The target is the coat protein of a virus in the Leviviricetes, a class of RNA phages. The site combines strand residues, some with accessible backbone groups, and the loops beside them.

Target sequence: MSLAASLTLKNEAASNRTFVETIVQPNGRTRLDSATSLQTPTKLVISHSTSGTGDGLVDRHLIQATRVELDSNGVPFTTIVNLTIAVPRKSTSNTTVYDLVSFIKDLIDTGGVKSADLDAILLGQS

Starting design, a 71-residue minibinder: SSEEEAEEAREEALLRQYLELKRNAYKNIARLIREGKSPEEVREYIAAMAAFLAKQEPQFLEIVARRRRRQ

Here is the predicted structure of the unmutated complex.
Amino acid sequence: MSLAASLTLKNEAASNRTFVETIVQPNGRTRLDSATSLQTPTKLVISHSTSGTGDGLVDRHLIQATRVELDSNGVPFTTIVNLTIAVPRKSTSNTTVYDLVSFIKDLIDTGGVKSADLDAILLGQS
Amino acid sequence: SSEEEAEEAREEALLRQYLELKRNAYKNIARLIREGKSPEEVREYIAAMAAFLAKQEPQFLEIVARRRRRQ
Repeated sequence: MSLAASLTLKNEAASNRTFVETIVQPNGRTRLDSATSLQTPTKLVISHSTSGTGDGLVDRHLIQATRVELDSNGVPFTTIVNLTIAVPRKSTSNTTVYDLVSFIKDLIDTGGVKSADLDAILLGQS
Repeated sequence: SSEEEAEEAREEALLRQYLELKRNAYKNIARLIREGKSPEEVREYIAAMAAFLAKQEPQFLEIVARRRRRQ
């Protein structure tokens, strides 16, 4: 079972963007926003790994959004936003993950609108 | 010059990425069919990928044409 090969997500302006699978590997997939170009792509990477041994096994999941832009001289620069989820395999339920993700969502997005706290964080507040 | 070398490197990278994108699109379509994905999901992927490839194609064709003139 996998996520859809063409994953439609809303950007900050609530417009739909379709991320299409471009690279498929056993442990993860790279999708590109089909509205962008290969020179200045917006990418979504979803990948997985496992670390540790025995009772200490941890499953890790990366959700990474990146965007390449060009400066006024045509030189590329990259912005990255990551969400990493580490779940001990001994965990008996996903409800802890749901709760923790909910806190992060609430911090950065209030009712579907960029939060003032995200702006404060980008200015270096904590 | 170093500016010319950088531009040629960017063009070479773009050509390589475009060709890899096309090859991967074919592989992905075949994989979706092998995995038993619905015809609707397969059609949606094909339409979105075709639109993306078409958006990239003019730059690719221009670079190829310029390389042919240098030969």

All structures and binding effects described here come from computation, not experiment. The binder meets the target with two helices. Each variant is built on the baseline, the best design so far, and its mutations are carried forward only if it becomes the new baseline.

## Variant 1

Binder L32, in the first helix, rests against target A5. What does L to I at position 32 do?

Predicted binding is essentially unchanged, and the baseline stays. I32 still meets A5, suggesting that either hydrophobic shape serves. Binder E35 gains a salt bridge to target R29, and binder K37 gains hydrogen bonds to the target backbone, without evident benefit.

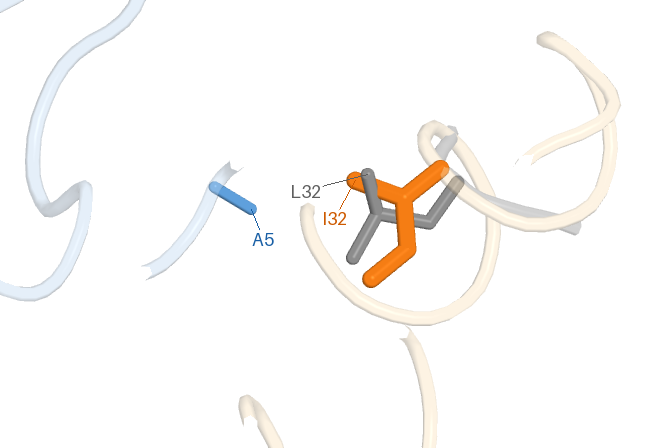
L to I at position 32 beside target A5, with the old side chain gray, the new one orange and the target blue. The close-ups each come from a single predicted structure, whose polar contacts are dashed; a bond that most other predictions lack is treated as absent in the text.

## Variant 2

In the second helix, binder Y45 covers target A5, V20 and E21 and hydrogen-bonds to the E21 backbone, while binder K55 touches target A35. What follows from Y to M at position 45 with K to F at position 55?

The variant is predicted to bind far worse, and it has no reliable placement on the target. Methionine lacks tyrosine's ring and hydroxyl, a plausible cause, though the effects of the two mutations cannot be separated.

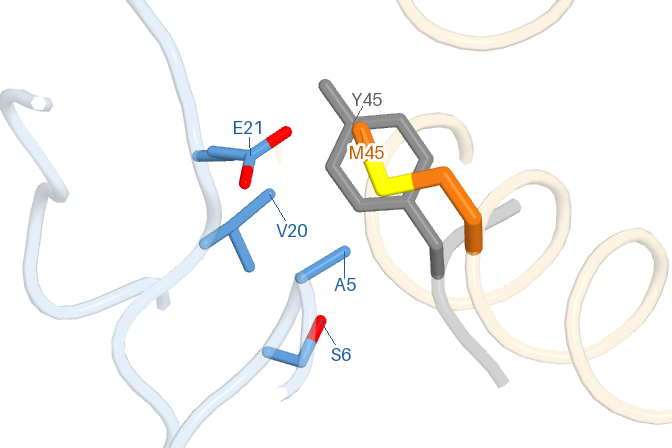
Y to M at position 45, with target A5, S6, V20 and E21.

## Variant 3

Binder V42, in the second helix, makes no lasting contact with the target. Does V to T at position 42 matter?

This mutation is predicted to strengthen binding and enters the baseline. T42 also stays clear of the target, although binder N24 now packs against target T22. Exchanging a methyl for a hydroxyl may subtly adjust the helices, but the contacts offer no direct explanation.

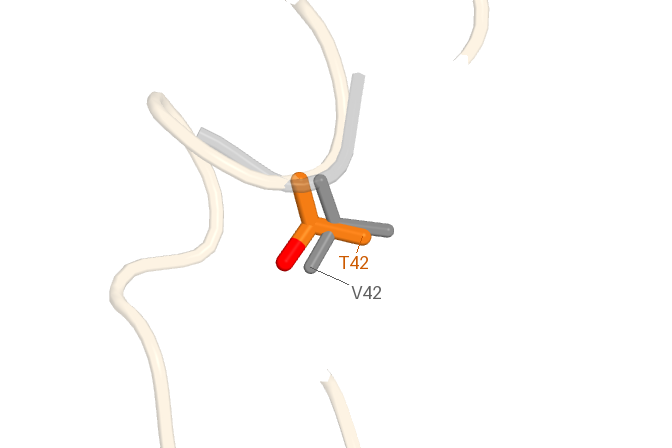
V to T at position 42, with no target residue near enough to draw.

## Variant 4

Binder F52, in the second helix, lies against target L32 and S34. How does F to S at position 52 fare?

It comes out far behind in the prediction, with no dependable binding arrangement. Serine probably leaves a gap that the unchanged neighbouring residues cannot make up for.

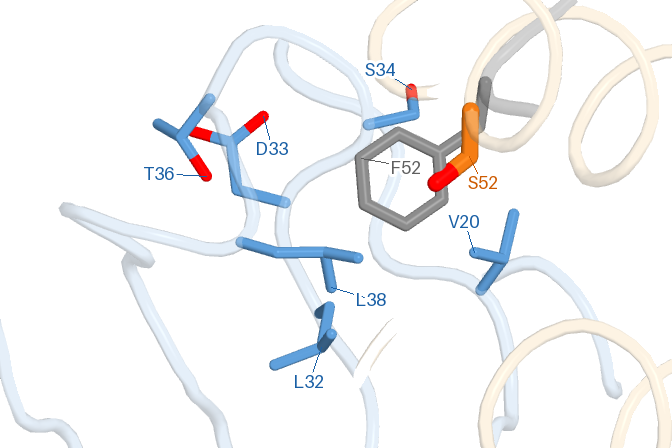
F to S at position 52, overlaid on the baseline pose, with target V20, L32, D33, S34, T36 and L38.

## Variant 5

Binder L14, in the first helix, touches target L38 and Q39; binder A50, in the second, has no consistent target partner. What comes of L to F at position 14 with A to G at position 50?

The modelled interface improves, and both mutations join the baseline. Binder F14 and Y18 meet target L38, binder N28 adds a hydrogen bond to the target T22 backbone, and binder F52 reaches target T36. Some contacts lapse, including binder Q59's bond to target Q39. An aromatic ring may suit the hydrophobic L38, but the glycine could also contribute.

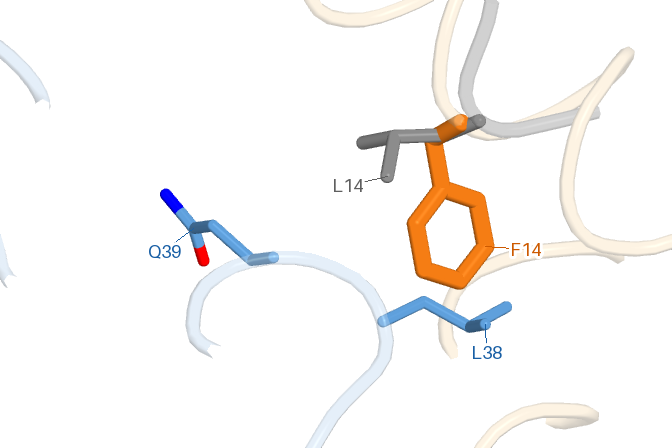
L to F at position 14, with target L38 and Q39.

## Variant 6

From the first helix, binder N28 hydrogen-bonds to the backbone of target E21 and T22. What is the effect of N to H at position 28?

The mutation is predicted to weaken binding sharply. H28 touches T22 and keeps that bond but loses the one to E21, and binder N24 and K55 lose their own bonds to the target backbone. New polar contacts from binder E35 and K37 do not compensate. Asparagine's compact amide, both donor and acceptor, likely fits this strand better than a ring.

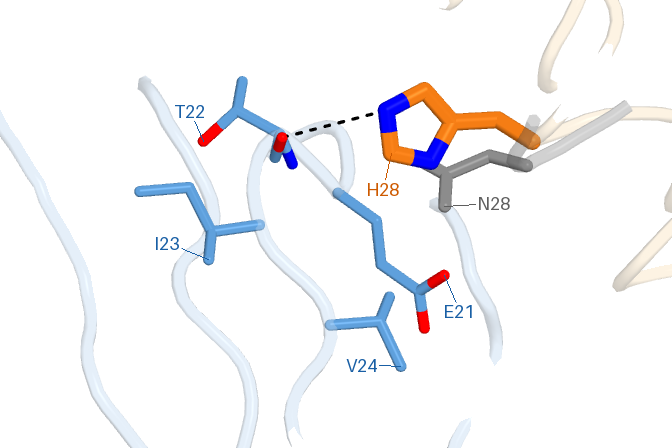
N to H at position 28, with target E21, T22, I23 and V24.

## Variant 7

Binder Y18, in the first helix, contacts target L38, and binder M49, in the second, contacts target V20. What happens with Y to F at position 18 and M to Q at position 49?

Predicted binding is much worse, and the binder's position becomes uncertain. Placing a polar amide against hydrophobic V20 seems the likelier cause, although this pair does not isolate it.

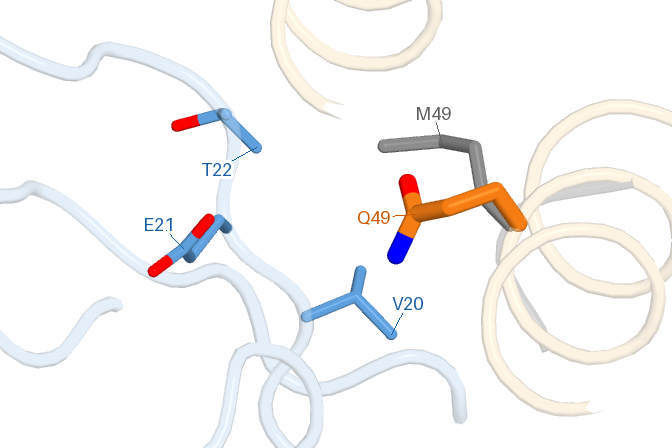
M to Q at position 49, overlaid on the baseline pose, with target V20, E21 and T22.

## Variant 8

Binder L21 touches target T22, binder N28 bonds to the target E21 and T22 backbone, and binder M49 meets target V20. How do L to F at position 21, N to M at position 28 and M to W at position 49 fare together?

The modelled interface deteriorates severely, leaving no trustworthy contacts to inspect. Methionine cannot reproduce the amide's hydrogen bonds, and the two rings may crowd the strand. Any of the three could be responsible.

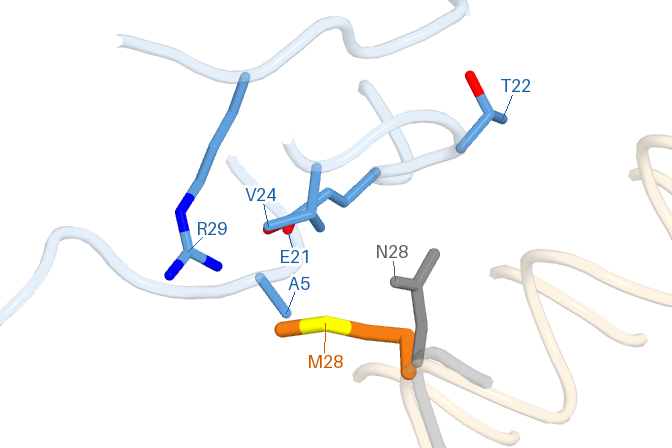
N to M at position 28, with target A5, E21, T22, V24 and R29.

## Variant 9

In the present baseline, binder F52 spans target L32, S34, T36, S37 and L38. What does F to S at position 52 do in this setting?

Again it is predicted to weaken binding greatly, and no convincing complex forms. Binder F14 and G50 apparently do not offset removal of the ring.

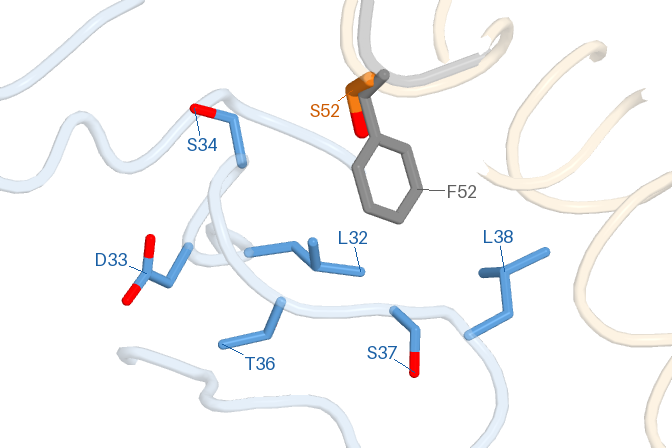
F to S at position 52, overlaid on the baseline pose, with target L32, D33, S34, T36, S37 and L38.

## Variant 10

Binder F14 touches target L38, which binder F52 also covers along with target L32, S34, T36 and S37. What results from F to E at position 14 with F to N at position 52?

The pair falls far behind in the prediction, without a settled placement. Both mutations put polar groups, one of them charged, where rings shielded L38, which probably disfavours burying that leucine.

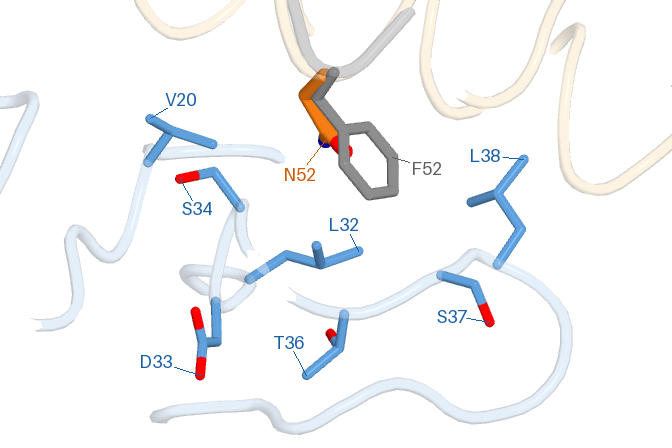
F to N at position 52, overlaid on the baseline pose, with target residues including L32, S34 and L38.

## Variant 11

Binder F52 covers target L32 and the adjoining loop, binder K55 bonds to the target S34 backbone, and binder Q56 touches target L38. What about F to S at position 52, K to T at position 55 and Q to N at position 56, all in the second helix?

The variant is predicted to bind better and becomes the baseline. S52 sits against target S34, while T55 keeps the backbone bond and touches target T36. N56 meets target S37 and L38 and hydrogen-bonds to the L38 backbone. Binder Q17 reaches L38 too, and binder L21 shifts from target T22 to target L32 and L38.

Shortening all three side chains may let the loop settle closer. Since serine alone is strongly disfavoured, its effect appears to depend on T55, N56 or both.

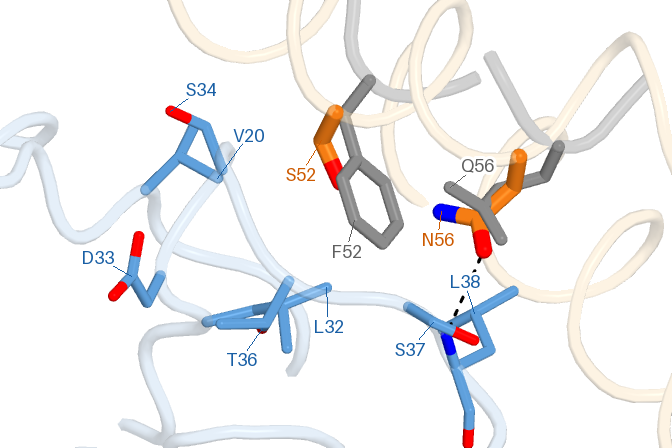
F to S at position 52 and Q to N at position 56, with target residues including L32, S34, T36, S37 and L38.

## Variant 12

In the first helix, binder R16 has no regular target contact, while binder Q17 and Y18 flank target L38. What do R to Q at position 16, Q to M at position 17 and Y to F at position 18 do?

The prediction is about level, so the baseline stands. M17 and F18 both still touch L38, suggesting that this contact needs carbon surface more than particular polar groups.

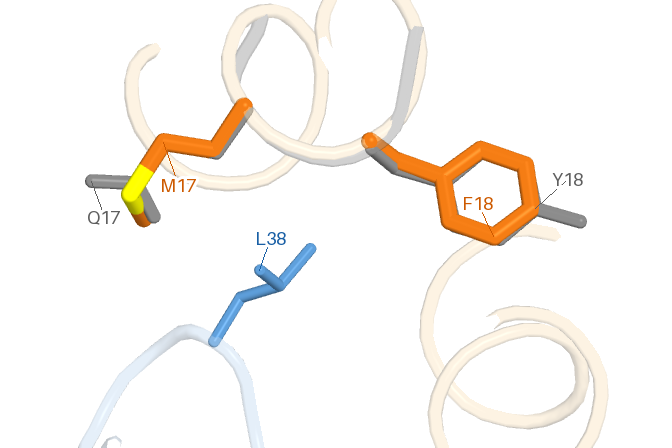
Q to M at position 17 and Y to F at position 18, with target L38.

## Variant 13

Binder Y18 leans on target L38, and binder A30, in the same helix, has no steady partner on the target. How does Y to F at position 18 fare with A to G at position 30?

The modelled interface holds steady, and neither mutation is kept. F18 preserves the L38 contact, and the lost alanine methyl presumably contributes little to the interface.

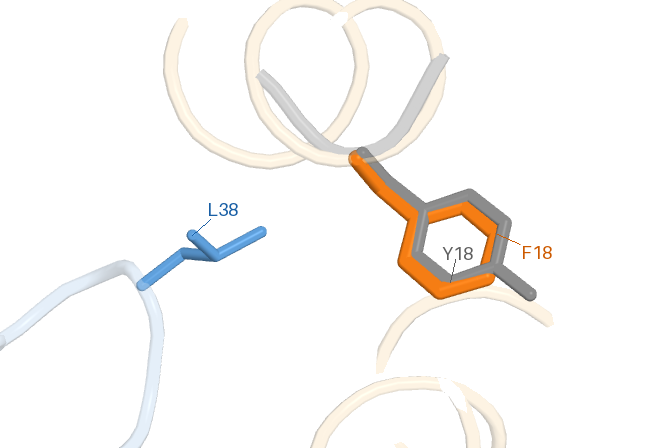
Y to F at position 18, with target L38.

## Variant 14

Binder R31, in the first helix, forms a salt bridge with target E21 and touches target V24, close to the like-charged target R29. Binder A48, in the second, meets target V20. What follows from R to V at position 31 with A to Y at position 48?

Together they are predicted to weaken binding greatly. V31 only grazes V24, and its position no longer supplies a salt bridge. Y48 contacts target T18, V20 and S34, but binder T55 and Q59 lose their hydrogen bonds to the loop. The missing charge, the added bulk or both may be responsible, despite a new salt bridge from binder E35 to target R29.

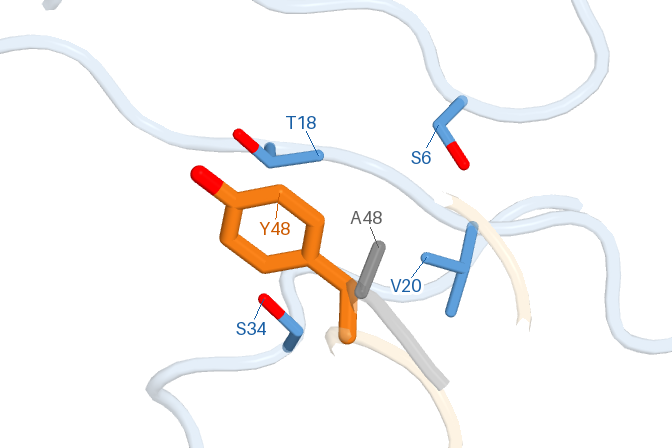
A to Y at position 48, with target S6, T18, V20 and S34.

## Variant 15

Binder Y18 sets its ring against target L38. What does Y to F at position 18 do alone?

Predicted binding stays about the same, and the baseline keeps tyrosine. F18 makes the same contact, so the hydroxyl seems dispensable. This points toward Q49 as the problem in variant 7, although that baseline differs.

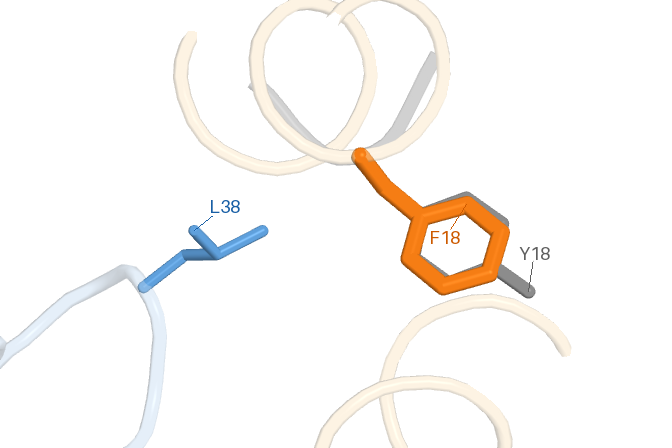
Y to F at position 18, beside target L38.

## Variant 16

Binder A48 contacts target V20, and nearby binder A51 just brushes target S34. What comes of A to M at position 48 with A to S at position 51?

The variant comes out roughly even in the prediction and is not kept. M48 meets target T18 instead, and S51 still brushes S34. Binder E44 gains contact with target S6, while binder T55 and Q59 lose their hydrogen bonds. Those same losses therefore seem insufficient to explain variant 14.

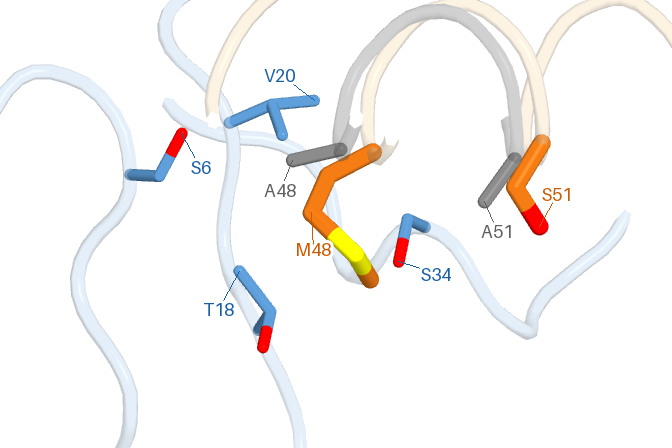
A to M at position 48 and A to S at position 51, with target S6, T18, V20 and S34.

## Variant 17

Binder Q17 touches target L38, binder E44 skims target S6, and binder S52 sits against target S34. How do Q to W at position 17, E to D at position 44 and S to D at position 52 fare?

The variant is predicted to bind far worse, with no well-defined complex. Burying a charged aspartate against the loop could be costly, as could fitting a tryptophan beside L38, but no single mutation is isolated.

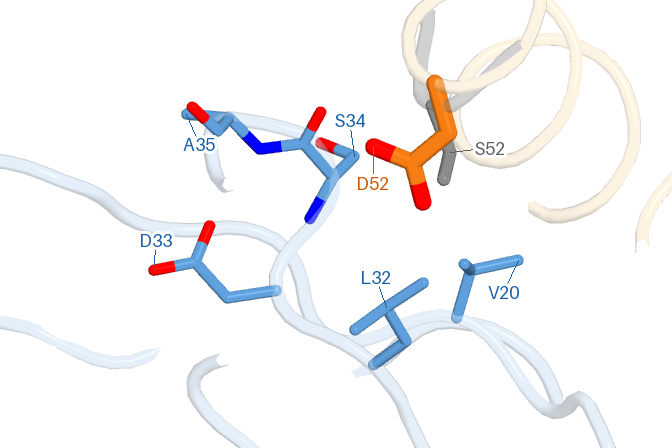
S to D at position 52, overlaid on the baseline pose, with target V20, L32, D33, S34 and A35.

## What this target wants

The best design is variant 11, which is predicted to bind far better than the start and has a confidently modelled interface. It carries the new residues F14, T42, G50, S52, T55 and N56.

Final sequence: SSEEEAEEAREEAFLRQYLELKRNAYKNIARLIREGKSPEETREYIAAMGASLATNEPQFLEIVARRRRRQ

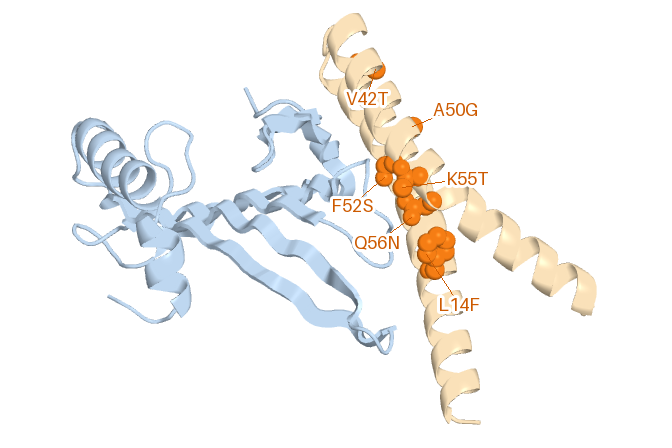
The final complex, with the target pale blue, the binder pale orange and side chains that differ from the start as orange spheres.

Along the target strand from V20 to T22, the predictions favor backbone hydrogen bonds flanked by hydrophobic packing. The small amide of binder N28 has the clearest support. Combined mutations also suggest keeping binder Y45 for its ring and hydroxyl, a nonpolar M49 against target V20, and a positive R31 opposite target E21.

At the loop, they favor surrounding target L38 with carbon-rich surfaces from binder positions 14, 17, 18 and 21, with either Y or F at 18. Binder position 52 suits phenylalanine beside K55 and Q56, but the shorter polar set of S52, T55 and N56 does better.

The predictions argue against histidine at binder position 28 and against introducing serine at 52 alone. Less certainly, they disfavor acidic residues at 14 or 52, a polar or very bulky residue at 49, and losing R31 while placing tyrosine at 48.